Shaping a minibinder against a rubrerythrin family protein

Our target is a rubrerythrin family protein from Bacillaceae.

Here is the target sequence: MYNQPNRFLAMLKVAIENEWNANDFYKRLGEDTSNRMFKDYIKHAEDDELEHYKMFQRLHYQLTGQYHRFKPEKVMYQSFEDGVKKAQKDEFEAAEMYREMLFMLPNQMAYQPLFIAMTDEMEHATRFGTILGRLK

And here is the starting binder: DRERRLLRFLREHPALAKRLAETAYEVGRRHGVTSPDELEAFLKRILPPYPAFVRRFIERFRPFLERRFRQ

Co-folded model of the target and the binder:
């Protein structure tokens, strides 16, 4: 159960970075549509990504005594539809990464934040899929 | 209000809920869980704020989980 602490920590750092970058991405993506349902779906994901970022930084601090410092990256996309396709792909990949992390937890405290994030990302991916269906 | 959100997820996203049940089974197996009742107890330990969700989740997927633990 607690047998890969270096690998878990490396994945947690990636998760922290991805959650922060996704929060910024969704903020911009939500401004790139006038459709109210799309804005609401994207805003919901935006807010969740910030919550995930905070939970994962707290977990990182609990494990290492420090917050993870990194250089944010700006996620780029070519059009609203392109952005939603990227968002959906990213959400499914995140859900799978968090599932893998559930198999290598360093302690009991990590279960809840990863479970929450995994289920949220699955829901986000479905909602982005709904947006794509409405664009066709 | 996170528990209500999880209960809505279970109701509104049946394919994803099933995938979550598959994941819960795999996590439980790796911790020595051998039955749906043991899985319920395990999930209540690792998700303490969400006992109503865990109960409904196990009820919903009990036939699936019984089959998987028998394999």
């Amino acid at each position: 159960m607690y047998n890969q602490p270096n690998r878990f920590l490396a994945m947690l750092k990636v998760a922290i970075e991805n959650e922060w970058n996704a929060n910024d991405f969704y903020k911009r993506l939500g401004e790139d549509t006038s459709n109210r349902m799309f804005k609401d779906y994207i805003k919901h994901a935006e807010d969740d990504e910030l919550e995930h970022y905070k939970m994962f930084q707290r977990l990182h601090y609990q494990l290492t005594g420090q917050y993870h410092r990194f250089k944010p990256e700006k996620v780029m996309y070519q059009s609203f539809e392109d952005g939603v396709k990227k968002a959906q792909k990213d959400e499914f990949e995140a859900a799978e990464m968090y599932r893998e992390m559930l198999f290598m937890l360093p302690n009991q405290m990590a279960y809840q934040p990863l479970f929450i994030a995994m289920t949220d990302e699955m829901e986000h991916a479905t909602r982005f899929g709904t947006i794509l269906g409405r664009l066709k | 209000d996170r528990e209500r959100r999880l209960l809505r997820f279970l109701r509104e996203h049946p394919a994803l809920a099933k995938r979550l049940a598959e994941t819960a089974y795999e996590v439980g197996r790796r911790h020595g869980v051998t039955s749906p009742d043991e899985l319920e107890a395990f999930l209540k330990r690792i998700l303490p704020p969400y006992p109503a969700f865990v109960r409904r989740f196990i009820e919903r997927f009990r036939p699936f989980l019984e089959r998987r633990f028998r394999q």

Every structure and every effect on binding that we discuss is a computed prediction, not a measurement.

Against the target, His13→Asn makes for a far better predicted binder than the starting design. In the binder's loop after helix 1, histidine rests on the target's Thr126, while the smaller asparagine only grazes it. Meanwhile, the binder's Phe9 settles onto Thr126 and its Leu6 onto the target's Thr119. Perhaps the smaller residue lets helix 1 seat better, although the binder's Arg2 and Arg5 give up some contacts. This mutant becomes our reference, the design to beat.

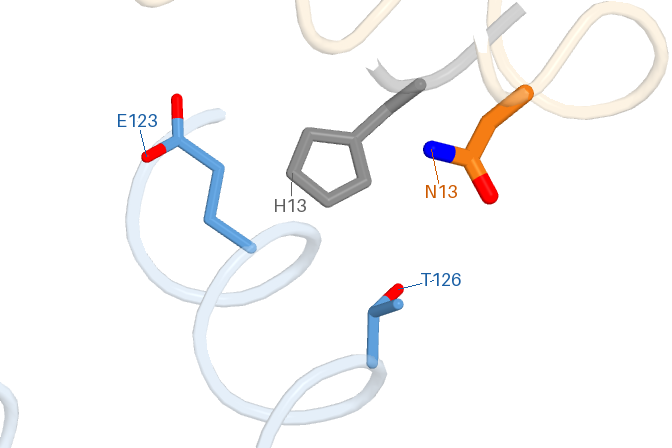
His13→Asn near the target's Glu123 and Thr126, with the old side chain in gray, the new one in orange and target residues in blue. In every panel, a dashed line is a polar contact in that particular model; the discussion ignores those that don't recur across predictions.

When introduced together, Arg30→Tyr and Ile46→Arg are predicted to improve binding. On binder helix 3, Arg46 keeps isoleucine's contacts with the target's Gln108 and Tyr111, and its polar tip adds a hydrogen bond to Gln108. On helix 2, Tyr30 only brushes the target's Met1 and Phe103, whereas arginine lay against Phe103. We cannot divide the credit, and both changes enter the reference.

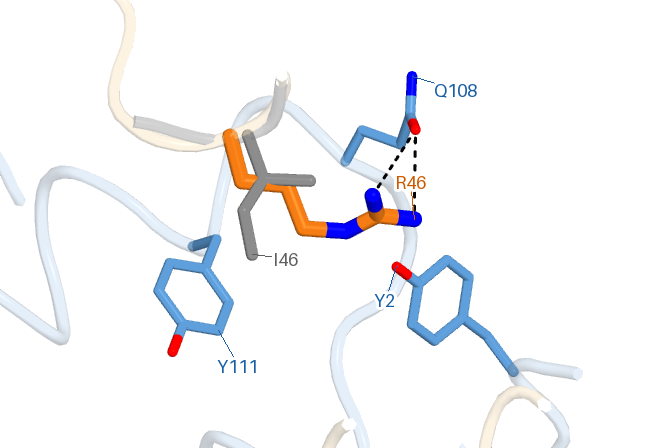
Ile46→Arg with the target's Tyr2, Gln108 and Tyr111.

The forecast for Arg4→Glu with Leu16→Val: a large setback. Binder position 4, on helix 1, has no lasting target contact either way. On helix 2, Val16 makes firmer contact with the target's Met122 than leucine did, but the binder's Arg19 loses its salt bridge to the target's Glu96. Extra negative charge may be unwelcome near an acidic surface, though the contacts do not single out a cause.

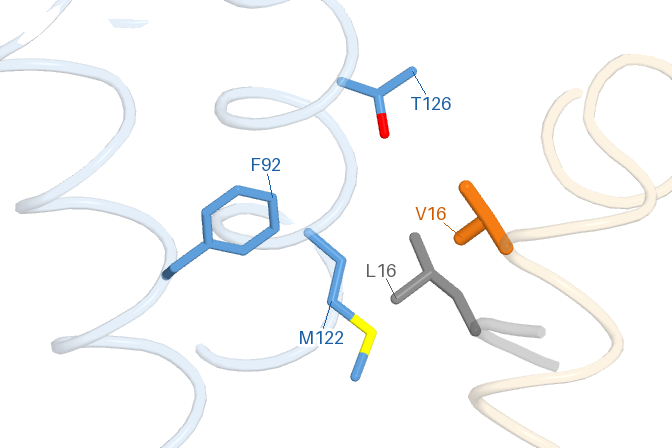
Leu16→Val with the target's Phe92, Met122 and Thr126.

Introduced into the reference, Thr23→Ile with Pro49→Gly is a major setback for predicted binding. On binder helix 2, isoleucine gives up threonine's hydrogen bond to the target's Arg99, while still touching that residue and reaching Met118. In the binder's loop after helix 3, glycine trades proline's contact with the target's Gln112 for a backbone hydrogen bond. The lost bond to Arg99 or a floppier loop could be responsible.

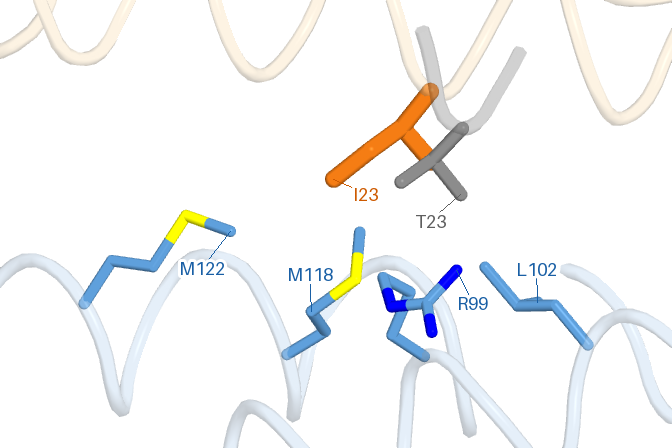
Thr23→Ile with the target's Arg99, Leu102, Met118 and Met122.

Thr23→Ile on its own: a far worse predicted binder. The complex cannot be modelled reliably, so we have no new contacts to read. Isoleucine lacks the hydroxyl that bonded to the target's Arg99, which may matter in this background. We do learn that this change can cause a large drop without Gly49.

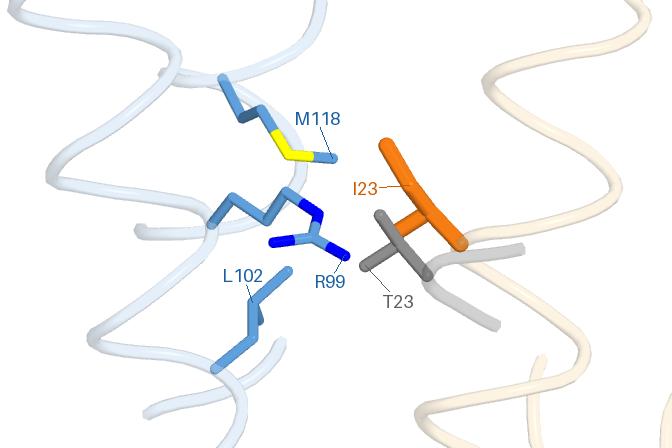
Thr23→Ile with the target's Arg99, Leu102 and Met118.

Against the target, Leu6→Val is expected to make a much worse binder. Leucine extends from binder helix 1 to the target's Phe115 and Thr119, and with valine no dependable binding arrangement emerges. Valine is shorter and less comfortable in a helix, so it plausibly fits this spot poorly.

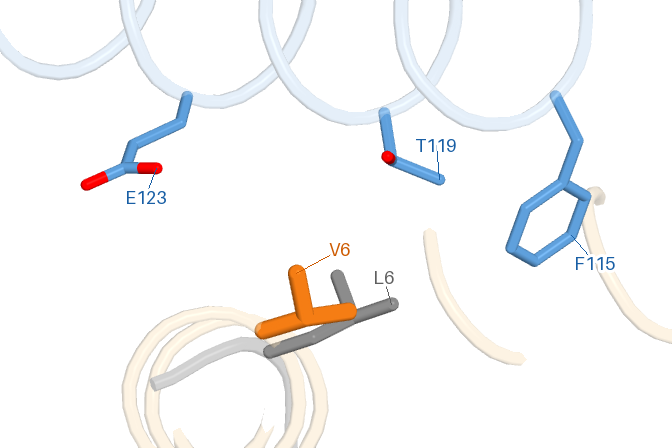
Leu6→Val with the target's Phe115, Thr119 and Glu123.

When introduced into the reference, Thr23→Ala and Arg46→Met severely impair predicted binding. Again the binder's placement is uncertain. The old side chains formed hydrogen bonds to the target's Arg99 and Gln108, respectively, and neither replacement is suited to that job. Either change could be at fault, and the reference stands.

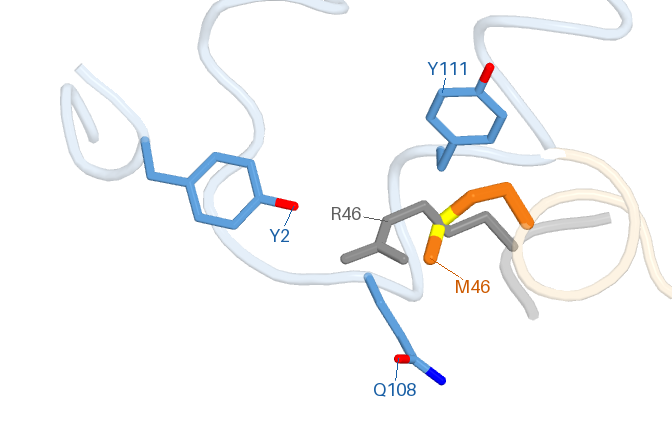
Arg46→Met with the target's Tyr2, Gln108 and Tyr111.

In summary, Arg19→Gln with Phe53→Leu is a predicted setback. On binder helix 2, Arg19 forms a salt bridge with the target's Glu96, despite lying near the target's positive Arg99. Neutral glutamine holds on to neither. On helix 4, Leu53 still meets the target's Phe115, as phenylalanine did. The missing salt bridge is the more visible suspect, though the smaller leucine may contribute.

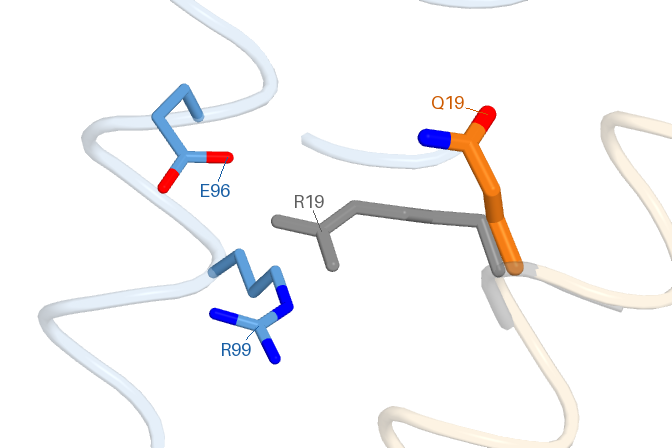
Arg19→Gln with the target's Glu96 and Arg99.

Introduced together, Thr23→Ile and Ala24→Gln are an improvement for predicted binding. As before, Ile23 lies against the target's Arg99 and Met118, without threonine's hydrogen bond. Next door on binder helix 2, alanine made no steady contact, but glutamine is long enough to hydrogen-bond to the target's Tyr111 and lean on Phe115. The binder's Arg2 also gains salt bridges to the target's Asp48 and Glu51.

Since Ile23 alone does so badly, Gln24 is what turns the result around, presumably by supplying a new anchor. We have not seen Gln24 beside Thr23, so we cannot say whether isoleucine itself helps. Both changes join the reference.

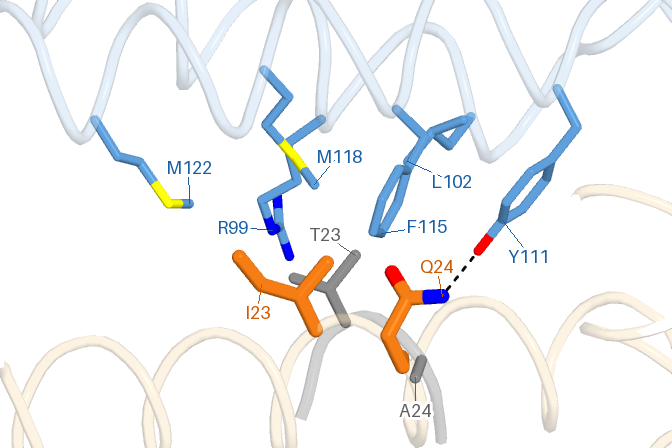
Thr23→Ile and Ala24→Gln with the target's Arg99, Leu102, Tyr111, Phe115, Met118 and Met122.

Leu20→Phe with Arg46→Lys: a much worse binder in the prediction. On binder helix 2, leucine sits on the target's Phe115 and Thr119, while the bulkier phenylalanine keeps Thr119 but swaps Phe115 for Met122. Lys46 retains the target's Tyr111 and loses hold of Gln108. The binder's Arg19 also parts from the target's Glu96, so the larger ring may be displacing helix 2, though neither change is isolated.

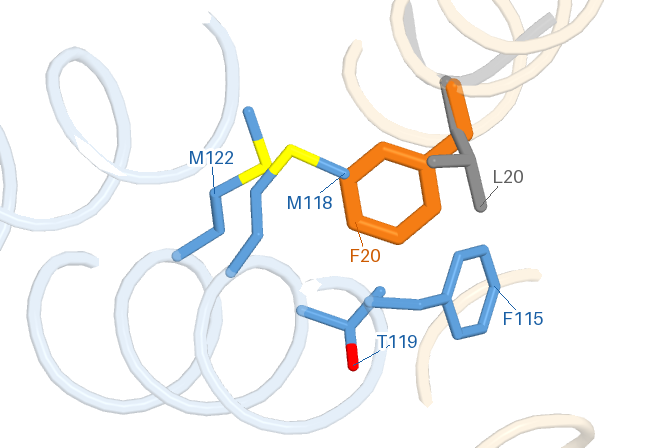
Leu20→Phe with the target's Phe115, Met118, Thr119 and Met122.

Against the target, Phe42→Val makes for a far weaker predicted binder. Phenylalanine on binder helix 3 meets the ring of the target's Tyr111, and valine makes no lasting contact. Farther off, the binder's Leu6 and Phe9 lose contacts too. That suggests the large aromatic side chain helps position the whole binder.

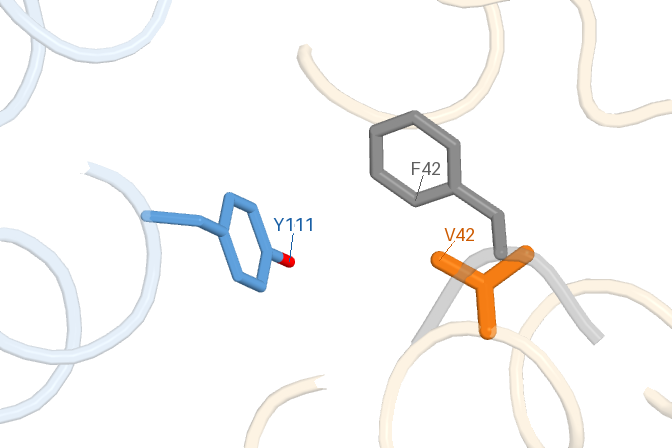
Phe42→Val with the target's Tyr111.

When introduced into the reference, Arg5→His and Tyr30→Ile are expected to impair binding. From binder helix 1, Arg5 forms salt bridges with the target's Asp48, Asp120 and Glu123, and a hydrogen bond with His44. Histidine, shorter and mostly uncharged, keeps only Glu123, through a hydrogen bond and close contact. Ile30 touches the target's Phe103, as tyrosine does in this reference, so the lost charge seems the likelier cause.

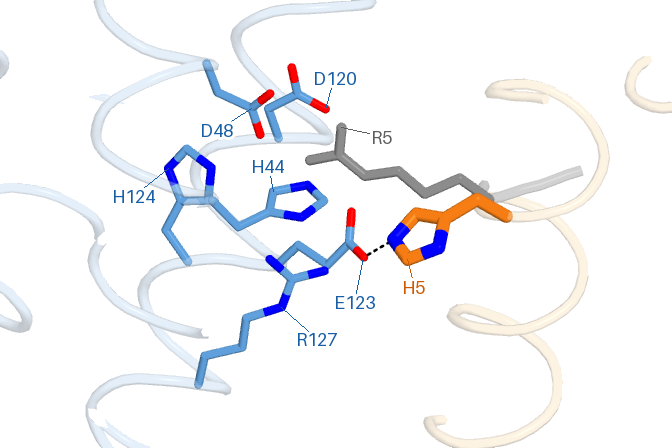
Arg5→His with the target's His44, Asp48, Asp120, Glu123, His124 and Arg127.

The computed summary for Arg46→Met with Phe53→Trp: an essentially neutral change. Methionine drops the hydrogen bond to the target's Gln108 but still lies along Gln108 and Tyr111, and tryptophan stays on the target's Phe115. So that bond looks dispensable here, unless tryptophan is compensating. This also shifts some suspicion toward Ala23 in the earlier Met46 mutant, although the background differs. We keep the reference.

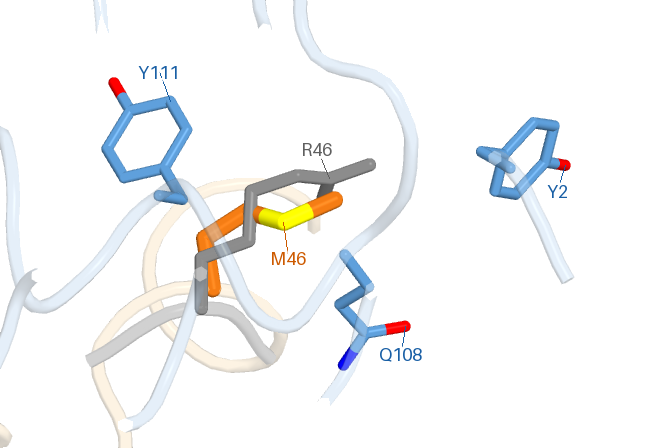
Arg46→Met with the target's Tyr2, Gln108 and Tyr111.

Introduced into this binder, Arg5→Glu with Gln24→Ala is a severe setback for modelled binding. Glutamate brings negative charge toward the target's acidic cluster, loses arginine's salt bridges and merely skims the target's His44. Alanine gives up the target's Tyr111 and Phe115. It also recreates the Ile23 and Ala24 pairing that fared badly before, so we cannot blame charge reversal alone.

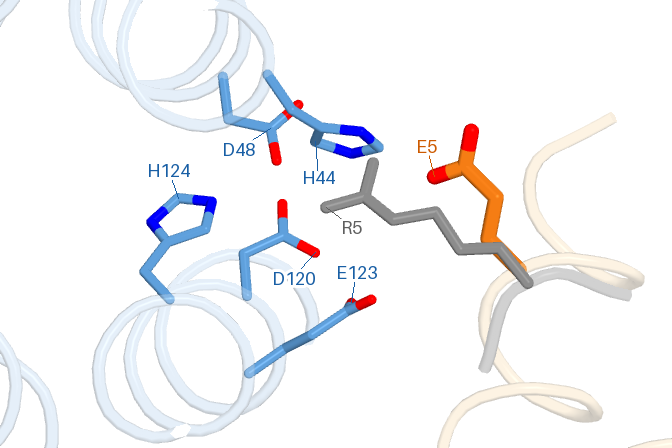
Arg5→Glu with the target's His44, Asp48, Asp120, Glu123 and His124.

Ile23→Leu with Tyr50→Leu: a far poorer predicted binder. Leu23 keeps the target's Arg99 and Met118 and adds Phe103. In the binder's loop after helix 3, Leu50 touches the target's Phe115, just as tyrosine did. These local contacts do not explain the drop. Elsewhere, though, salt bridges vanish between the binder's Arg2 and the target's Asp48, and between the binder's Arg19 and the target's Glu96.

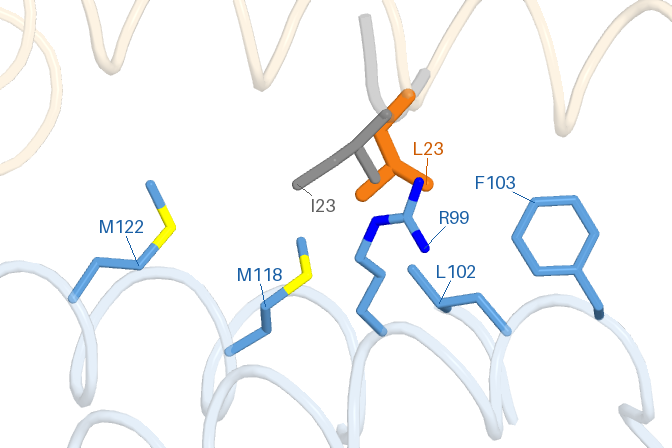
Ile23→Leu with the target's Arg99, Leu102, Phe103, Met118 and Met122.

Against the target, Leu6→Phe with Ile23→Leu makes for a worse predicted binder. Phe6 stays on the target's Phe115 but exchanges Thr119 for Ile116. Leu23 again adds the target's Phe103, and again the binder's Arg19 separates from the target's Glu96. That repetition hints that leucine nudges helix 2 out of place, although we never see it tested alone.

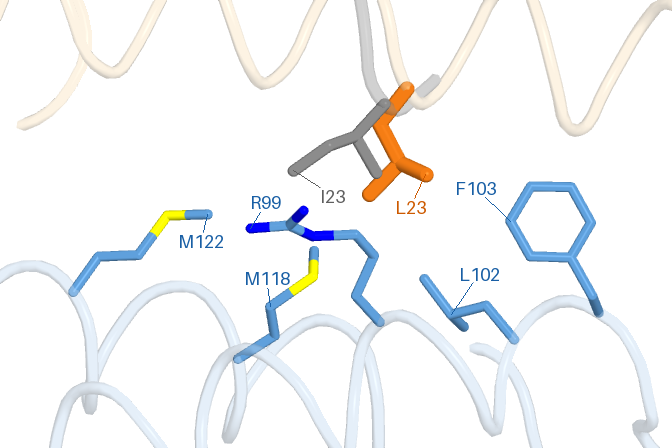
Ile23→Leu with the target's Arg99, Leu102, Phe103, Met118 and Met122.

When introduced together, Arg19→Lys and Gln24→Leu are predicted to impair binding badly. Lysine stays near the target's like-charged Arg99 but misses the salt bridge to Glu96. Leucine keeps the target's Phe115 but cannot hydrogen-bond to Tyr111, and the binder's Leu43 and Leu47 lose Tyr111 as well. Preserving charge or bulk seems insufficient when the specific polar contacts go.

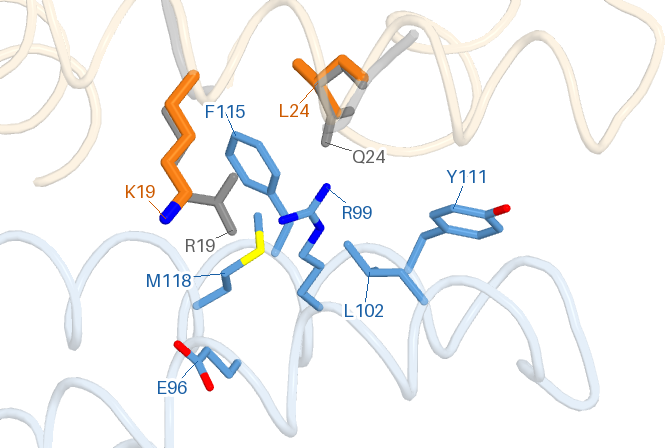
Gln24→Leu and Arg19→Lys with the target's Glu96, Arg99, Leu102, Tyr111, Phe115 and Met118.

The forecast for Leu6→Trp with Gln24→Phe: a large setback. No trustworthy complex is obtained. Both original side chains touched the target's Phe115, so larger rings may crowd that area, and phenylalanine cannot replace glutamine's hydrogen bond to the target's Tyr111. The reference stays as it is.

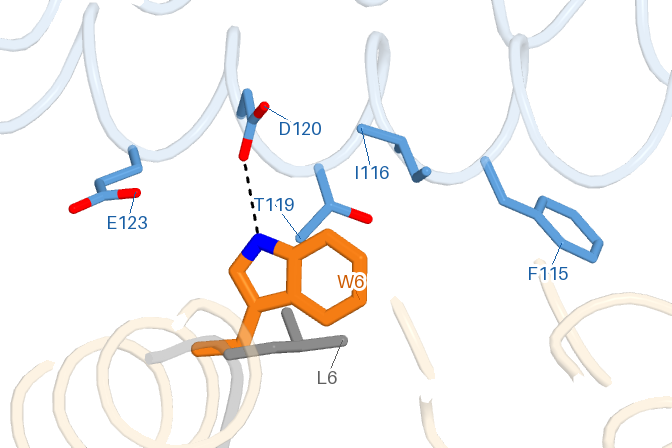
Leu6→Trp with the target's Phe115, Ile116, Thr119, Asp120 and Glu123.

Our best design overall therefore carries His13→Asn, Thr23→Ile, Ala24→Gln, Arg30→Tyr and Ile46→Arg. It is predicted to bind far better than the starting design, with a confidently modelled interface.

Here is its sequence: DRERRLLRFLRENPALAKRLAEIQYEVGRYHGVTSPDELEAFLKRRLPPYPAFVRRFIERFRPFLERRFRQ

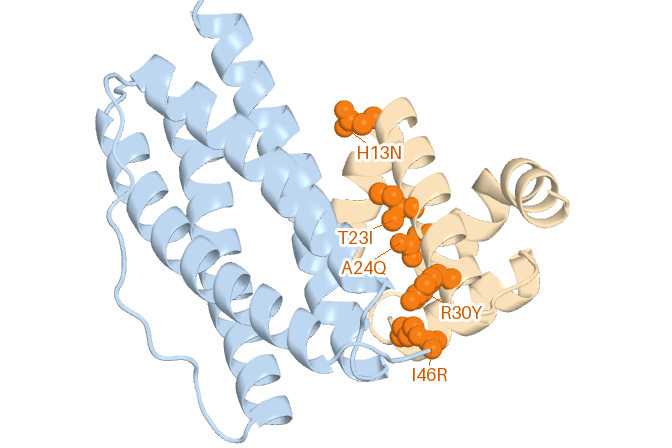
The whole final complex, with the target in pale blue, the binder in pale orange and the side chains that differ from the start as orange spheres.

So what does this target want? The predictions favor well-fitted hydrophobic side chains around its Tyr111, Phe115 and Thr119. On the binder, that means leucine at 6 and 20 and phenylalanine at 42, supported by Leu43, Leu47, Tyr50 and Phe53. They also favor Gln24, which touches Phe115 while hydrogen-bonding to Tyr111, and asparagine over histidine at 13, where the benefit appears indirect.

Around that center, the favored binder has arginines at 2 and 5 facing the target's acidic cluster of Asp48, Glu51, Asp120 and Glu123, and Arg19 reaching the target's Glu96. Binder helix 2 also covers the target's Phe103, using Val27 and Tyr30. There seems to be latitude at binder positions 46 and 53, where methionine and tryptophan are tolerated together.

The clearest things the predictions advise against are shrinking the binder's Leu6 or Phe42 to valine, and using Ile23 without Gln24. With less certainty, because those changes come in pairs, they also discourage replacing Arg5 or Arg19, putting leucine at 23, and forcing aromatic rings into positions 6, 20 or 24.